The target was the zinc-binding domain-containing protein from unclassified Flavonifractor, possibly just one domain of it.

Target sequence: MSMVRIRCKCFQCGKTFEWKAERWDFGDAKEWERWAREKVVCCPDCEREAYEELRKKGINIFYSKPYAYKSTVLHGTKKQVEQAEMIRQNLLLDAGRFLFANQTRAYELRDFVIQSNVMRVLDDLRDVLVRAQNERSAAWWIKHNCSDGPHLLWRCYWEQRPKKLMIISA

Starting minibinder: MREWKFSREDIIIIFFIMFAIYYADQRRRRGDDDDDFRNDFRKRLRKFLDFFAKNFGLDDDTVERISERTIELFFRLFRRR

Folding the sequences together gives this model.
């Protein structure tokens, strides 16, 4: 076990901070240090603020048991509602984590066009997630029981593209 | 008011780049040792592309082209040079 520390400059606020990790051995620590010196990173304070911004925009990425954050009441049979609540809880949590990772780390993309496109799609996916959080039909959630949060976001994004997104075949 | 002009291929590639960011972030947050991320990402990307081919009418040539482009872009994203 080796402790590795590097000094980084936060890409968001410019503050210098220490980024550290425990690694398996010296060789692993050297590889991590090499990789870490090339990363564009956020300081802990800016990371915390990014989590707070997502929460303020209605993205509930830190669900706890039992639904500590408010969720809309689902409509359907008792059996449908019970099934749908499990689906909704799992997918919304995973989707929120997906959006958070991209909101905080998309600046790592070195291609400006790709970065701009990612940031734009991220904005649209935030609207998709907020709409899904307000979905009250248990049947809808059962129908949209996707394998994970990114698949839910993509499916909903695709379904909503005629109104908010233009996709033109090249 | 905004107009977005993305080809089907472009939007799929953008979404996969966002998935790669998410997967890398999950590994970092769990504190896992650096496993061979490339092989795990390739496996997950293939599953995702198979989903698109099945559910969104992509032909095999399009799936292969997107896969190759996405893998190339993936290595650019995680290797600064």
């Amino acid at each position: 076990m080796s402790m590795v520390r590097i000094r980084c400059k936060c890409f968001q606020c410019g503050k210098t901070f220490e980024w550290k990790a425990e690694r398996w051995d010296f060789g692993d620590a050297k590889e991590w240090e090499r990789w870490a010196r090339e990363k564009v990173v956020c300081c802990p304070d800016c990371e915390r603020e990014a989590y707070e911004e997502l929460r303020k925009k209605g993205i509930n990425i830190f669900y706890s048991k039992p639904y500590a954050y408010k969720s809309t009441v689902l409509h359907g049979t008792k059996k449908q509602v019970e099934q749908a609540e499990m689906i909704r809880q799992n997918l919304l949590l995973d989707a929120g984590r997906f959006l958070f990772a991209n909101q905080t780390r998309a600046y790592e993309l070195r291609d400006f066009v790709i970065q701009s496109n990612v940031m734009r799609v991220l904005d649209d996916l935030r609207d998709v997630l907020v709409r899904a959080q307000n979905e009250r039909s248990a049947a809808w959630w059962i129908k949209h029981n996707c394998s994970d949060g990114p698949h839910l976001l993509w499916r909903c994004y695709w379904e909503q593209r005629p109104k908010k997104l233009m996709i033109i075949s090249a | 008011m905004r107009e977005w002009k993305f080809s089907r291929e472009d939007i799929i590639i953008i979404f996969f780049i966002m998935f790669a960011i998410y997967y890398a972030d999950q590994r970092r947050r769990r504190g896992d040792d650096d496993d061979d991320f490339r092989n795990d990402f390739r496996k997950r990307l293939r599953k995702f592309l198979d989903f698109f081919a099945k559910n969104f009418g992509l032909d095999d040539d399009t799936v292969e082209r997107i896969s190759e482009r996405t893998i190339e872009l993936f290595f650019r994203l995680f290797r600064r040079r």

Every structure and binding outcome below was computed, and none was measured.

Trial 1 swapped Phe51→Arg, Phe56→Asp and Arg79→Leu in the binder, and the result outperformed the starting design in silico. The two helix 2 phenylalanines had rested on the target's His151, Trp154 and Trp158. In a shifted pose, Arg51 formed a salt bridge with target Asp148, and Asp56 hydrogen-bonded to Trp154. Position 79 had no steady contact either way. This edge of the site seemed to welcome polar partners, though no single swap could be credited. All three were kept in the new parent.

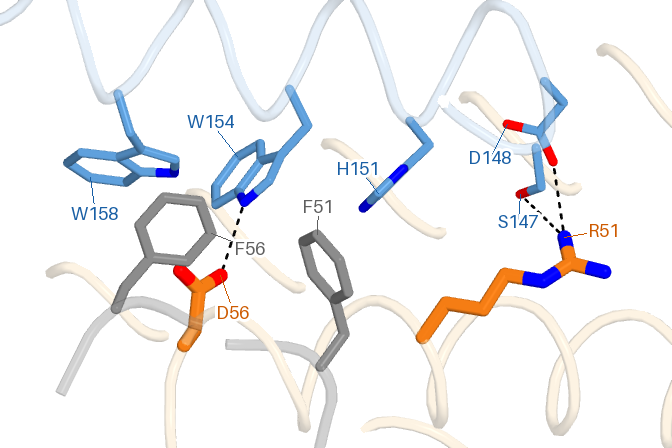
Phe51→Arg and Phe56→Asp near target Asp148, His151 and Trp154, with old side chains gray, new ones orange and target residues blue. The close-ups each come from a single predicted structure, whose polar contacts are dashed; a bond that most other predictions lack is treated as absent in the text.

Trial 2 tried Arg8→Val, Tyr22→Val and Leu77→Ala, and it underperformed the parent badly in silico. Tyr22, on helix 1, had hydrogen-bonded to target Asp94 and lain against Arg97, Phe98, Ala101 and Pro150, whereas valine reached only Phe98. Ala77 lost leucine's packing with target Asp111 and Ile114. Val8 picked up contacts, but these probably could not offset two shortened side chains.

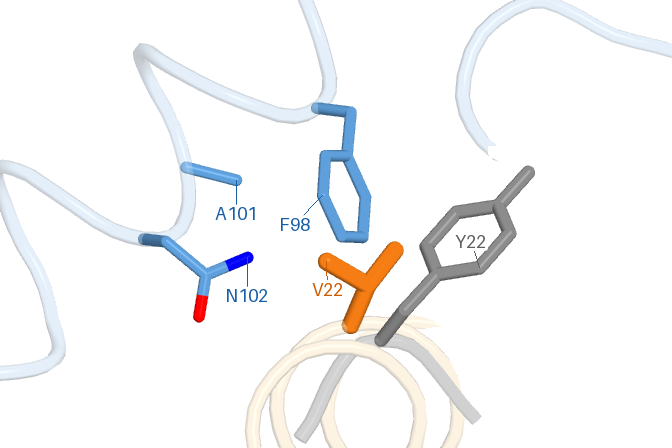
Tyr22→Val beside target Phe98, Ala101 and Asn102.

Met18→His, alone in trial 3, was predicted to be severely damaging. Met18 had reached from helix 1 into a pocket of target Phe98, Val118, Val121, Leu122 and Leu125, with a backbone hydrogen bond to Asn102. With histidine, the model could not place the binder reliably. A rigid, polar ring was presumably a poor substitute for a flexible, greasy chain in that pocket.

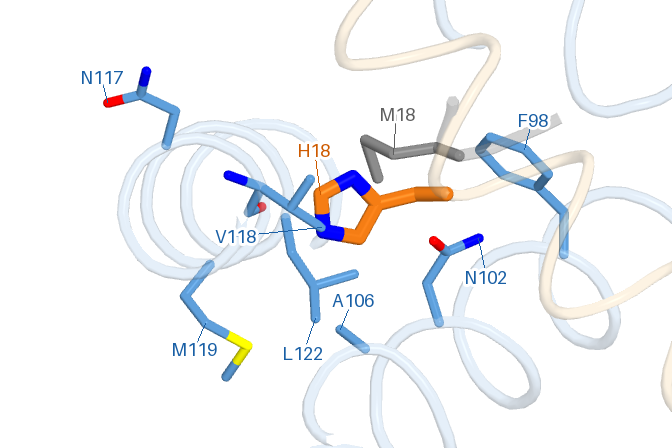
Met18→His among target Phe98, Asn102, Val118 and Leu122.

With Ile14→Met, Ile17→Arg and Arg29→Gln in trial 4, the design was far less likely to bind, by the model. Ile14 had sat against target Asn117, Val118 and Val121, and Ile17 against Leu109, while Arg29 only grazed Tyr63. No dependable complex emerged. Putting a charge against Leu109 was a plausible cause, but the swaps were not tested separately.

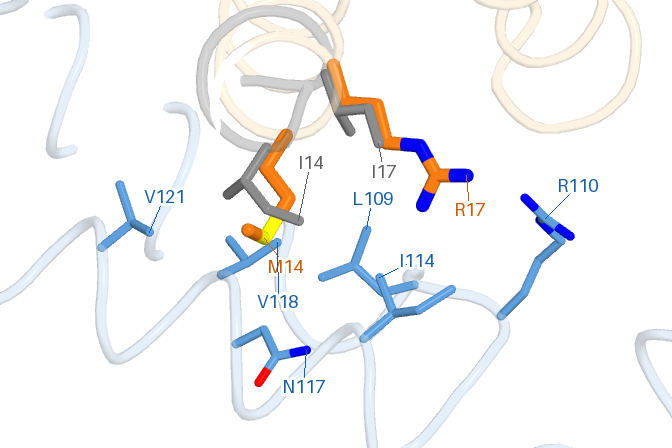
Ile14→Met and Ile17→Arg near target Leu109, Asn117, Val118 and Val121.

Trial 5 changed the binder's C-terminal residue, Arg81→Ile, which was predicted to be tolerated, with no real gain. Arginine had held no steady contact, and isoleucine only brushed target Glu22. The pose moved and added contacts elsewhere without evident benefit, so the parent stayed.

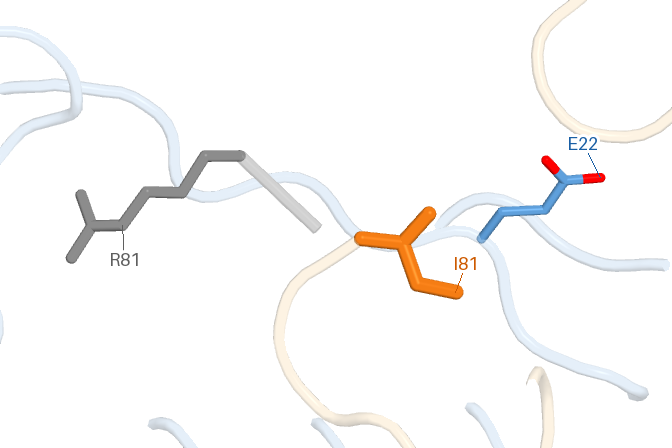
Arg81→Ile near target Glu22.

Trial 6 combined Met18→Gly, Asp56→Tyr and Phe75→Tyr and underperformed by a wide margin in silico. The binder's placement became uncertain. Glycine left no side chain for methionine's pocket and tends to destabilize helices, making it the leading suspect. However, Asp56, the partner of target Trp154, was also gone. Phe75 had made no lasting target contact.

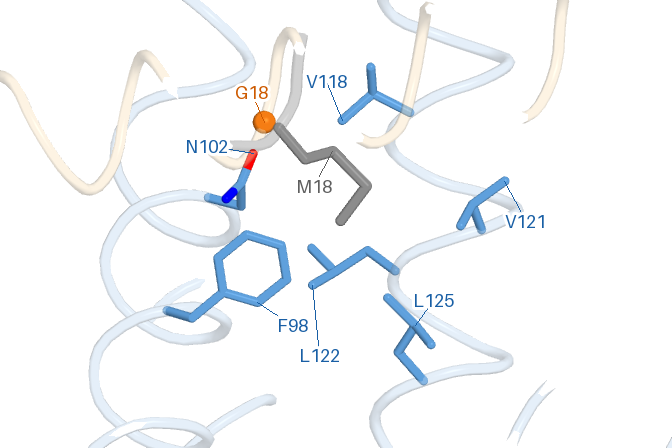
Met18→Gly amid target Phe98, Val118, Val121, Leu122 and Leu125.

In trial 7, Tyr22→Phe, Asp33→Asn and Phe48→Tyr together were predicted to be advantageous. Phe22 gave up the hydrogen bond to target Asp94 but kept its ring against Arg97, Phe98 and Pro150, suggesting that the ring mattered more than the hydroxyl. On helix 2, position 48 traded packing on target Pro150 for a hydrogen bond to Asp148. Loop position 33 had no steady contact before or after. The three were carried forward together, their individual shares unknown.

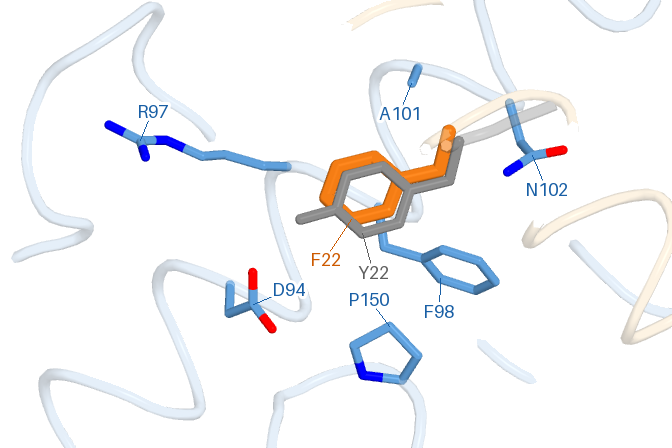
Tyr22→Phe beside target Asp94, Arg97, Phe98 and Pro150.

Leu77→Asn, in trial 8, performed about the same as the parent in silico. Both helix 3 residues made a backbone-to-backbone hydrogen bond with target Arg110, which needs no particular side chain. Asparagine replaced packing on Asp111 with a hydrogen bond to its backbone, while the binder's Arg76 lost its bond to Arg110. The exchange looked roughly even and was not kept.

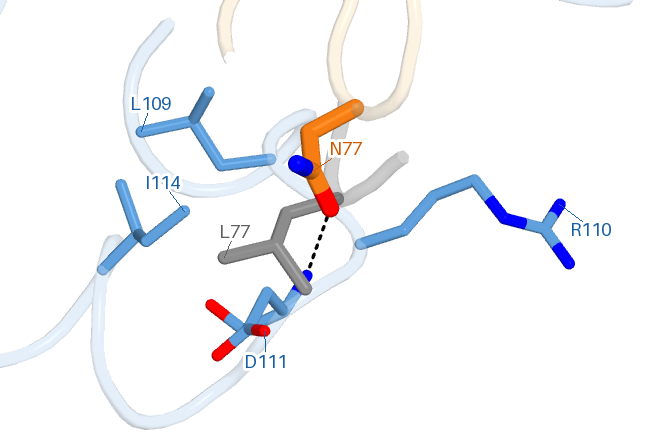
Leu77→Asn by the target loop of Leu109, Arg110 and Asp111.

Trial 9 introduced Ile17→Val, Phe22→Tyr and Arg51→Glu, leaving the design less likely to bind, by the model. Val17 still met target Leu109, and Tyr22 recovered its bond to Asp94. Position 51 switched its hydrogen bond from target Ser147 to His151, and the binder's Phe78 slipped off Arg105. A negative charge near target Asp148 may have hurt, although the contacts did not settle the cause.

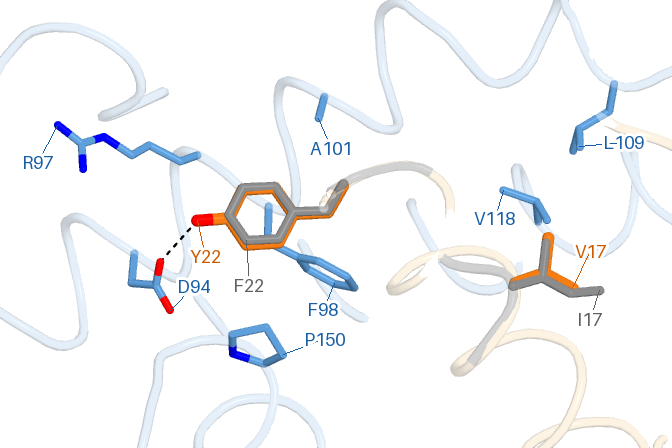
Phe22→Tyr and Ile17→Val near target Asp94, Phe98 and Leu109.

The swaps in trial 10 were Ile14→Leu, Phe22→Met and Arg80→Tyr, and they were predicted to be highly damaging. No convincing pose was found, even though Arg80 no longer put a positive charge beside target Arg110. Losing the flat ring against target Phe98, or reshaping the residue against Val118 and Val121, could each have been responsible.

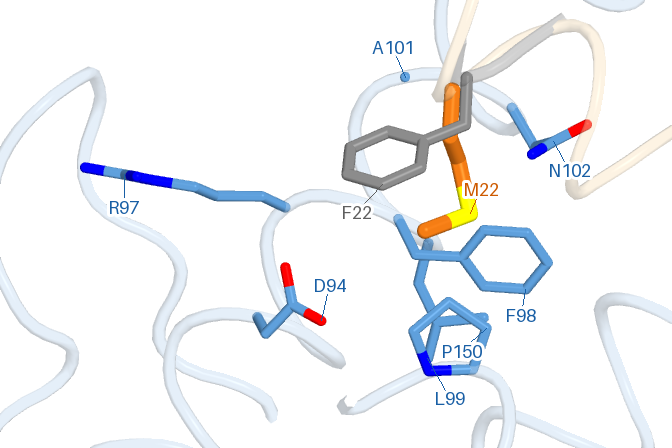
Phe22→Met among target Arg97, Phe98, Ala101 and Pro150.

Trial 11 made one swap on helix 1, Ile12→Tyr, and outperformed the parent in silico. Both residues lay against target Trp154, but an aromatic ring may have covered its indole better. The pose also adjusted: the binder's Ile11 left Tyr157 for Trp154, Phe22 reached Ala101, and Tyr48 reached His151. This gain could be assigned to a single swap, and the variant became the parent.

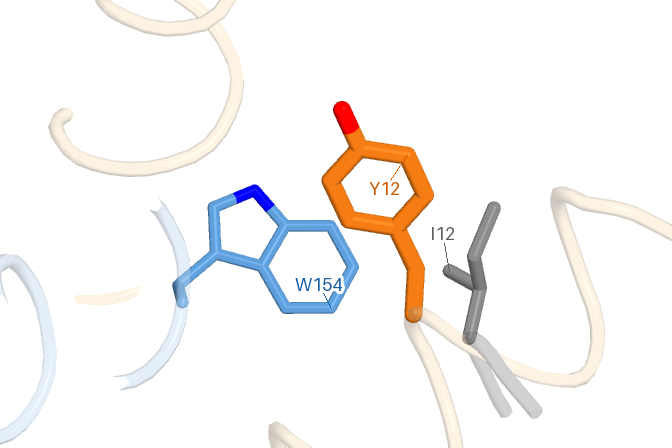
Ile12→Tyr against target Trp154.

Ser7→Val, Leu58→Ala and Leu77→Val made up trial 12, which underperformed in silico. Val7 barely reached target Trp154, position 58 still had no steady contact, and Val77 kept all of leucine's partners. The binder's Tyr48 lost its packing with His151 as the pose shifted, but otherwise the contacts explained little.

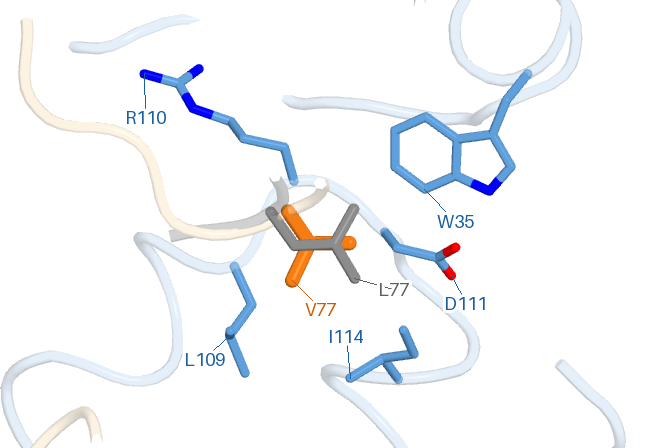
Leu77→Val near target Arg110, Asp111 and Ile114.

After Phe6→Asn, Phe22→His and Asp56→Met in trial 13, binding was less likely, by the model. Loop position 6 moved from target Asn117 to Leu165. His22 held Arg97 and Phe98 but lost Ala101 and Pro150, and Met56 touched Trp154 without a hydrogen bond. The binder's Phe15 also came away from Phe98 and Pro150, and Tyr48 from Asp148, suggesting a general loosening of the central patch.

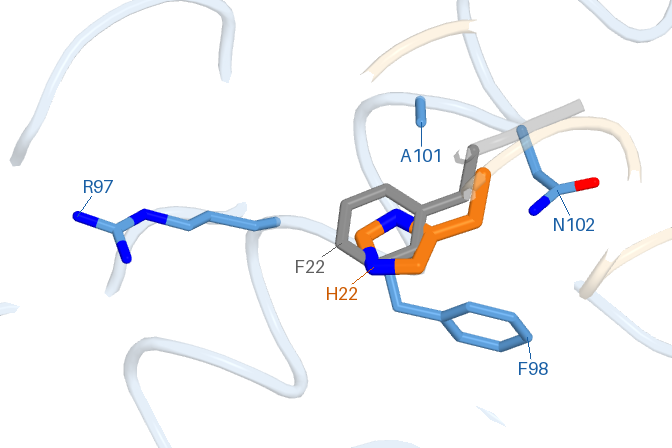
Phe22→His beside target Arg97, Phe98 and Ala101.

Trial 14 brought in Asp25→Trp, Gln26→Phe and Phe78→Gln, a set predicted to be very damaging. The new helix 1 aromatics did find partners, with Trp25 adding target Phe100 and Phe26 meeting Arg97. But Asp25's salt bridge to target Arg105 disappeared. On helix 3, Phe78 had covered Arg105, Glu108 and Leu109, whereas glutamine only skimmed the latter two. The added bulk apparently did not repay those losses around Arg105.

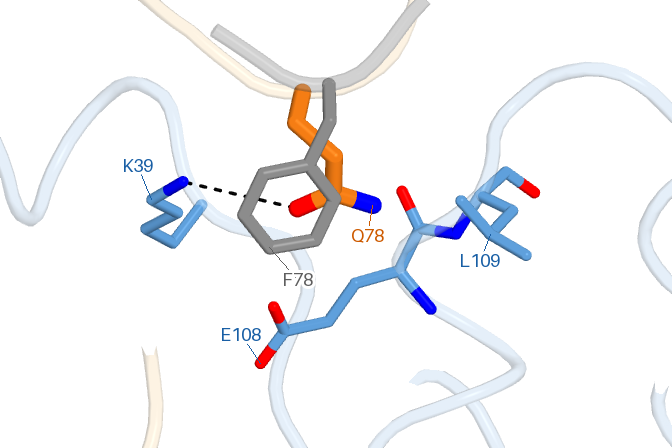
Phe78→Gln near target Glu108 and Leu109.

Trial 15, with Tyr12→Arg, Ile21→Tyr and Phe78→Lys, underperformed heavily in silico and gave no trustworthy pose. Ile21 had fitted among target Asn102, Ala106 and Leu109, where tyrosine may have been too large. Lys78 would have brought a positive charge toward target Arg105, and Arg12 removed the ring facing Trp154. Any of these could have contributed.

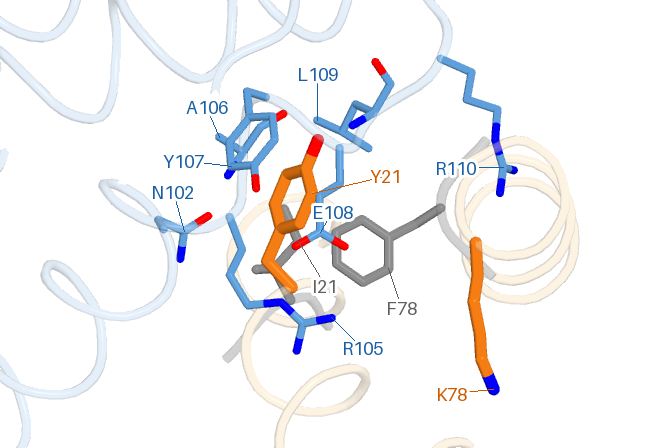
Ile21→Tyr and Phe78→Lys near target Asn102, Arg105, Ala106 and Leu109.

Phe22→Trp was the only swap in trial 16, and by the model it made the design less likely to bind. Tryptophan kept target Phe98, Ala101 and Pro150 but lost Arg97, and the binder's Tyr48 parted from His151. The larger ring apparently fitted less well than phenylalanine.

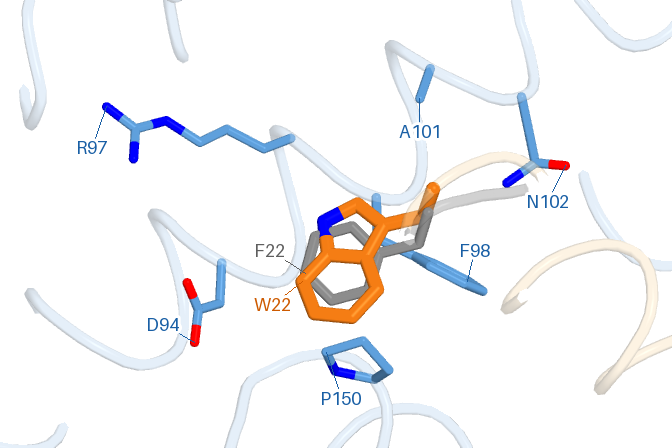
Phe22→Trp among target Arg97, Phe98, Ala101 and Pro150.

For trial 17, Tyr12→Met, Leu79→Ala and Arg80→Gln were predicted to be strongly damaging. Met12 still touched target Trp154, and positions 79 and 80 had only ever grazed Arg110. However, the pose shifted, with the binder's Ile11 returning to Tyr157 and Phe19 losing Phe98 and Pro150. That fitted the idea that Tyr12 helped seat helix 1, without proving it.

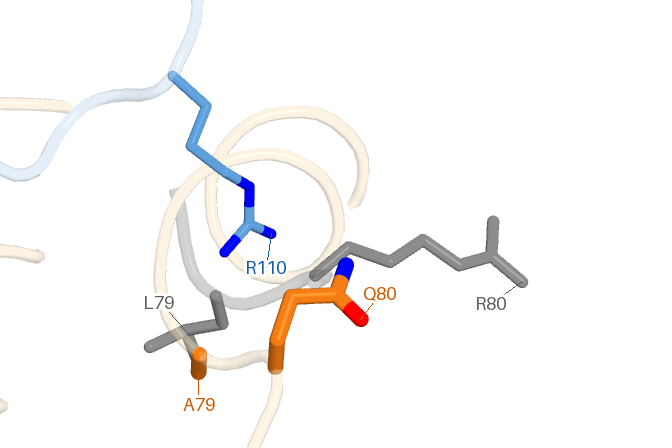
Arg80→Gln and Leu79→Ala near target Arg110.

Trial 18 paired Met18→Gln with Arg29→Leu and Phe78→Leu, and the design became much less likely to bind, by the model. The binder adopted a different pose altogether. Gln18 lay against target Val121 and Tyr157 instead of filling the pocket, and Leu78 ended up on Trp158, having left Arg105, Glu108 and Leu109. Position 29 had no steady contact in either design. Glutamine is close to methionine in size, so its polarity was a likely problem, though the loss of Phe78 may also have mattered.

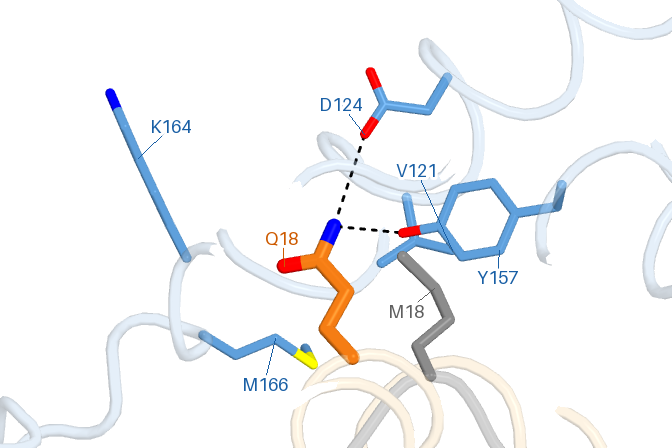
Met18→Gln near target Val121, Asp124 and Tyr157.

The best design overall came from trial 11. It carried Ile12→Tyr, Tyr22→Phe, Asp33→Asn, Phe48→Tyr, Phe51→Arg, Phe56→Asp and Arg79→Leu, and it far outperformed the start in silico, with a confidently predicted interface.

Final sequence: MREWKFSREDIYIIFFIMFAIFYADQRRRRGDNDDDFRNDFRKRLRKYLDRFAKNDGLDDDTVERISERTIELFFRLFLRR

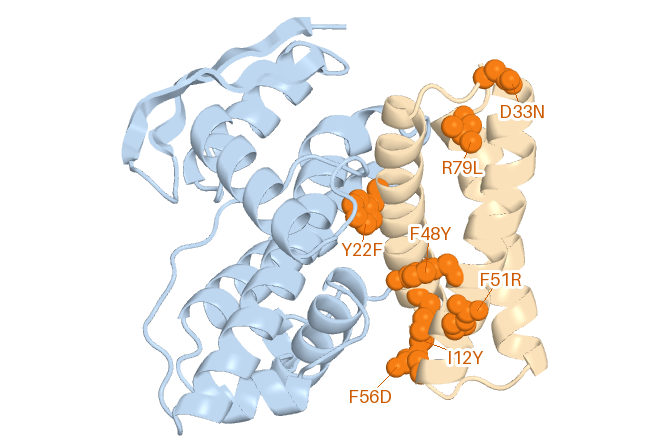
The final complex, with the target pale blue, the binder pale orange and side chains that differ from the start as orange spheres.

For this target, the predictions favored a hydrophobic face on the binder's helix 1, centered on Met18 in the pocket of target Phe98, Val118, Val121, Leu122 and Leu125. Around it, the best design kept compact isoleucines at 14, 17 and 21, and Phe15 and Phe19 against target Phe98 and Pro150, although those two were never varied. Position 22 did best with phenylalanine, and position 12 with tyrosine against target Trp154.

At the edges, the favored designs had polar residues on helix 2, with Tyr48 bonded to target Asp148 and Asp56 to Trp154. Arg51 came with them but held no steady contact in the final model. Target Arg105 was met by the binder's Asp25 and the ring of Phe78. Position 77, which bonded through its backbone, accepted asparagine, and position 81 accepted isoleucine.

The clearest predicted things to avoid were histidine at 18 and tryptophan at 22, each tested alone. Evidence from combined swaps also argued against any other loss of Met18, smaller or non-aromatic residues at 22, charge at 17, bulk at 21, and giving up Tyr12, Asp25 or Phe78.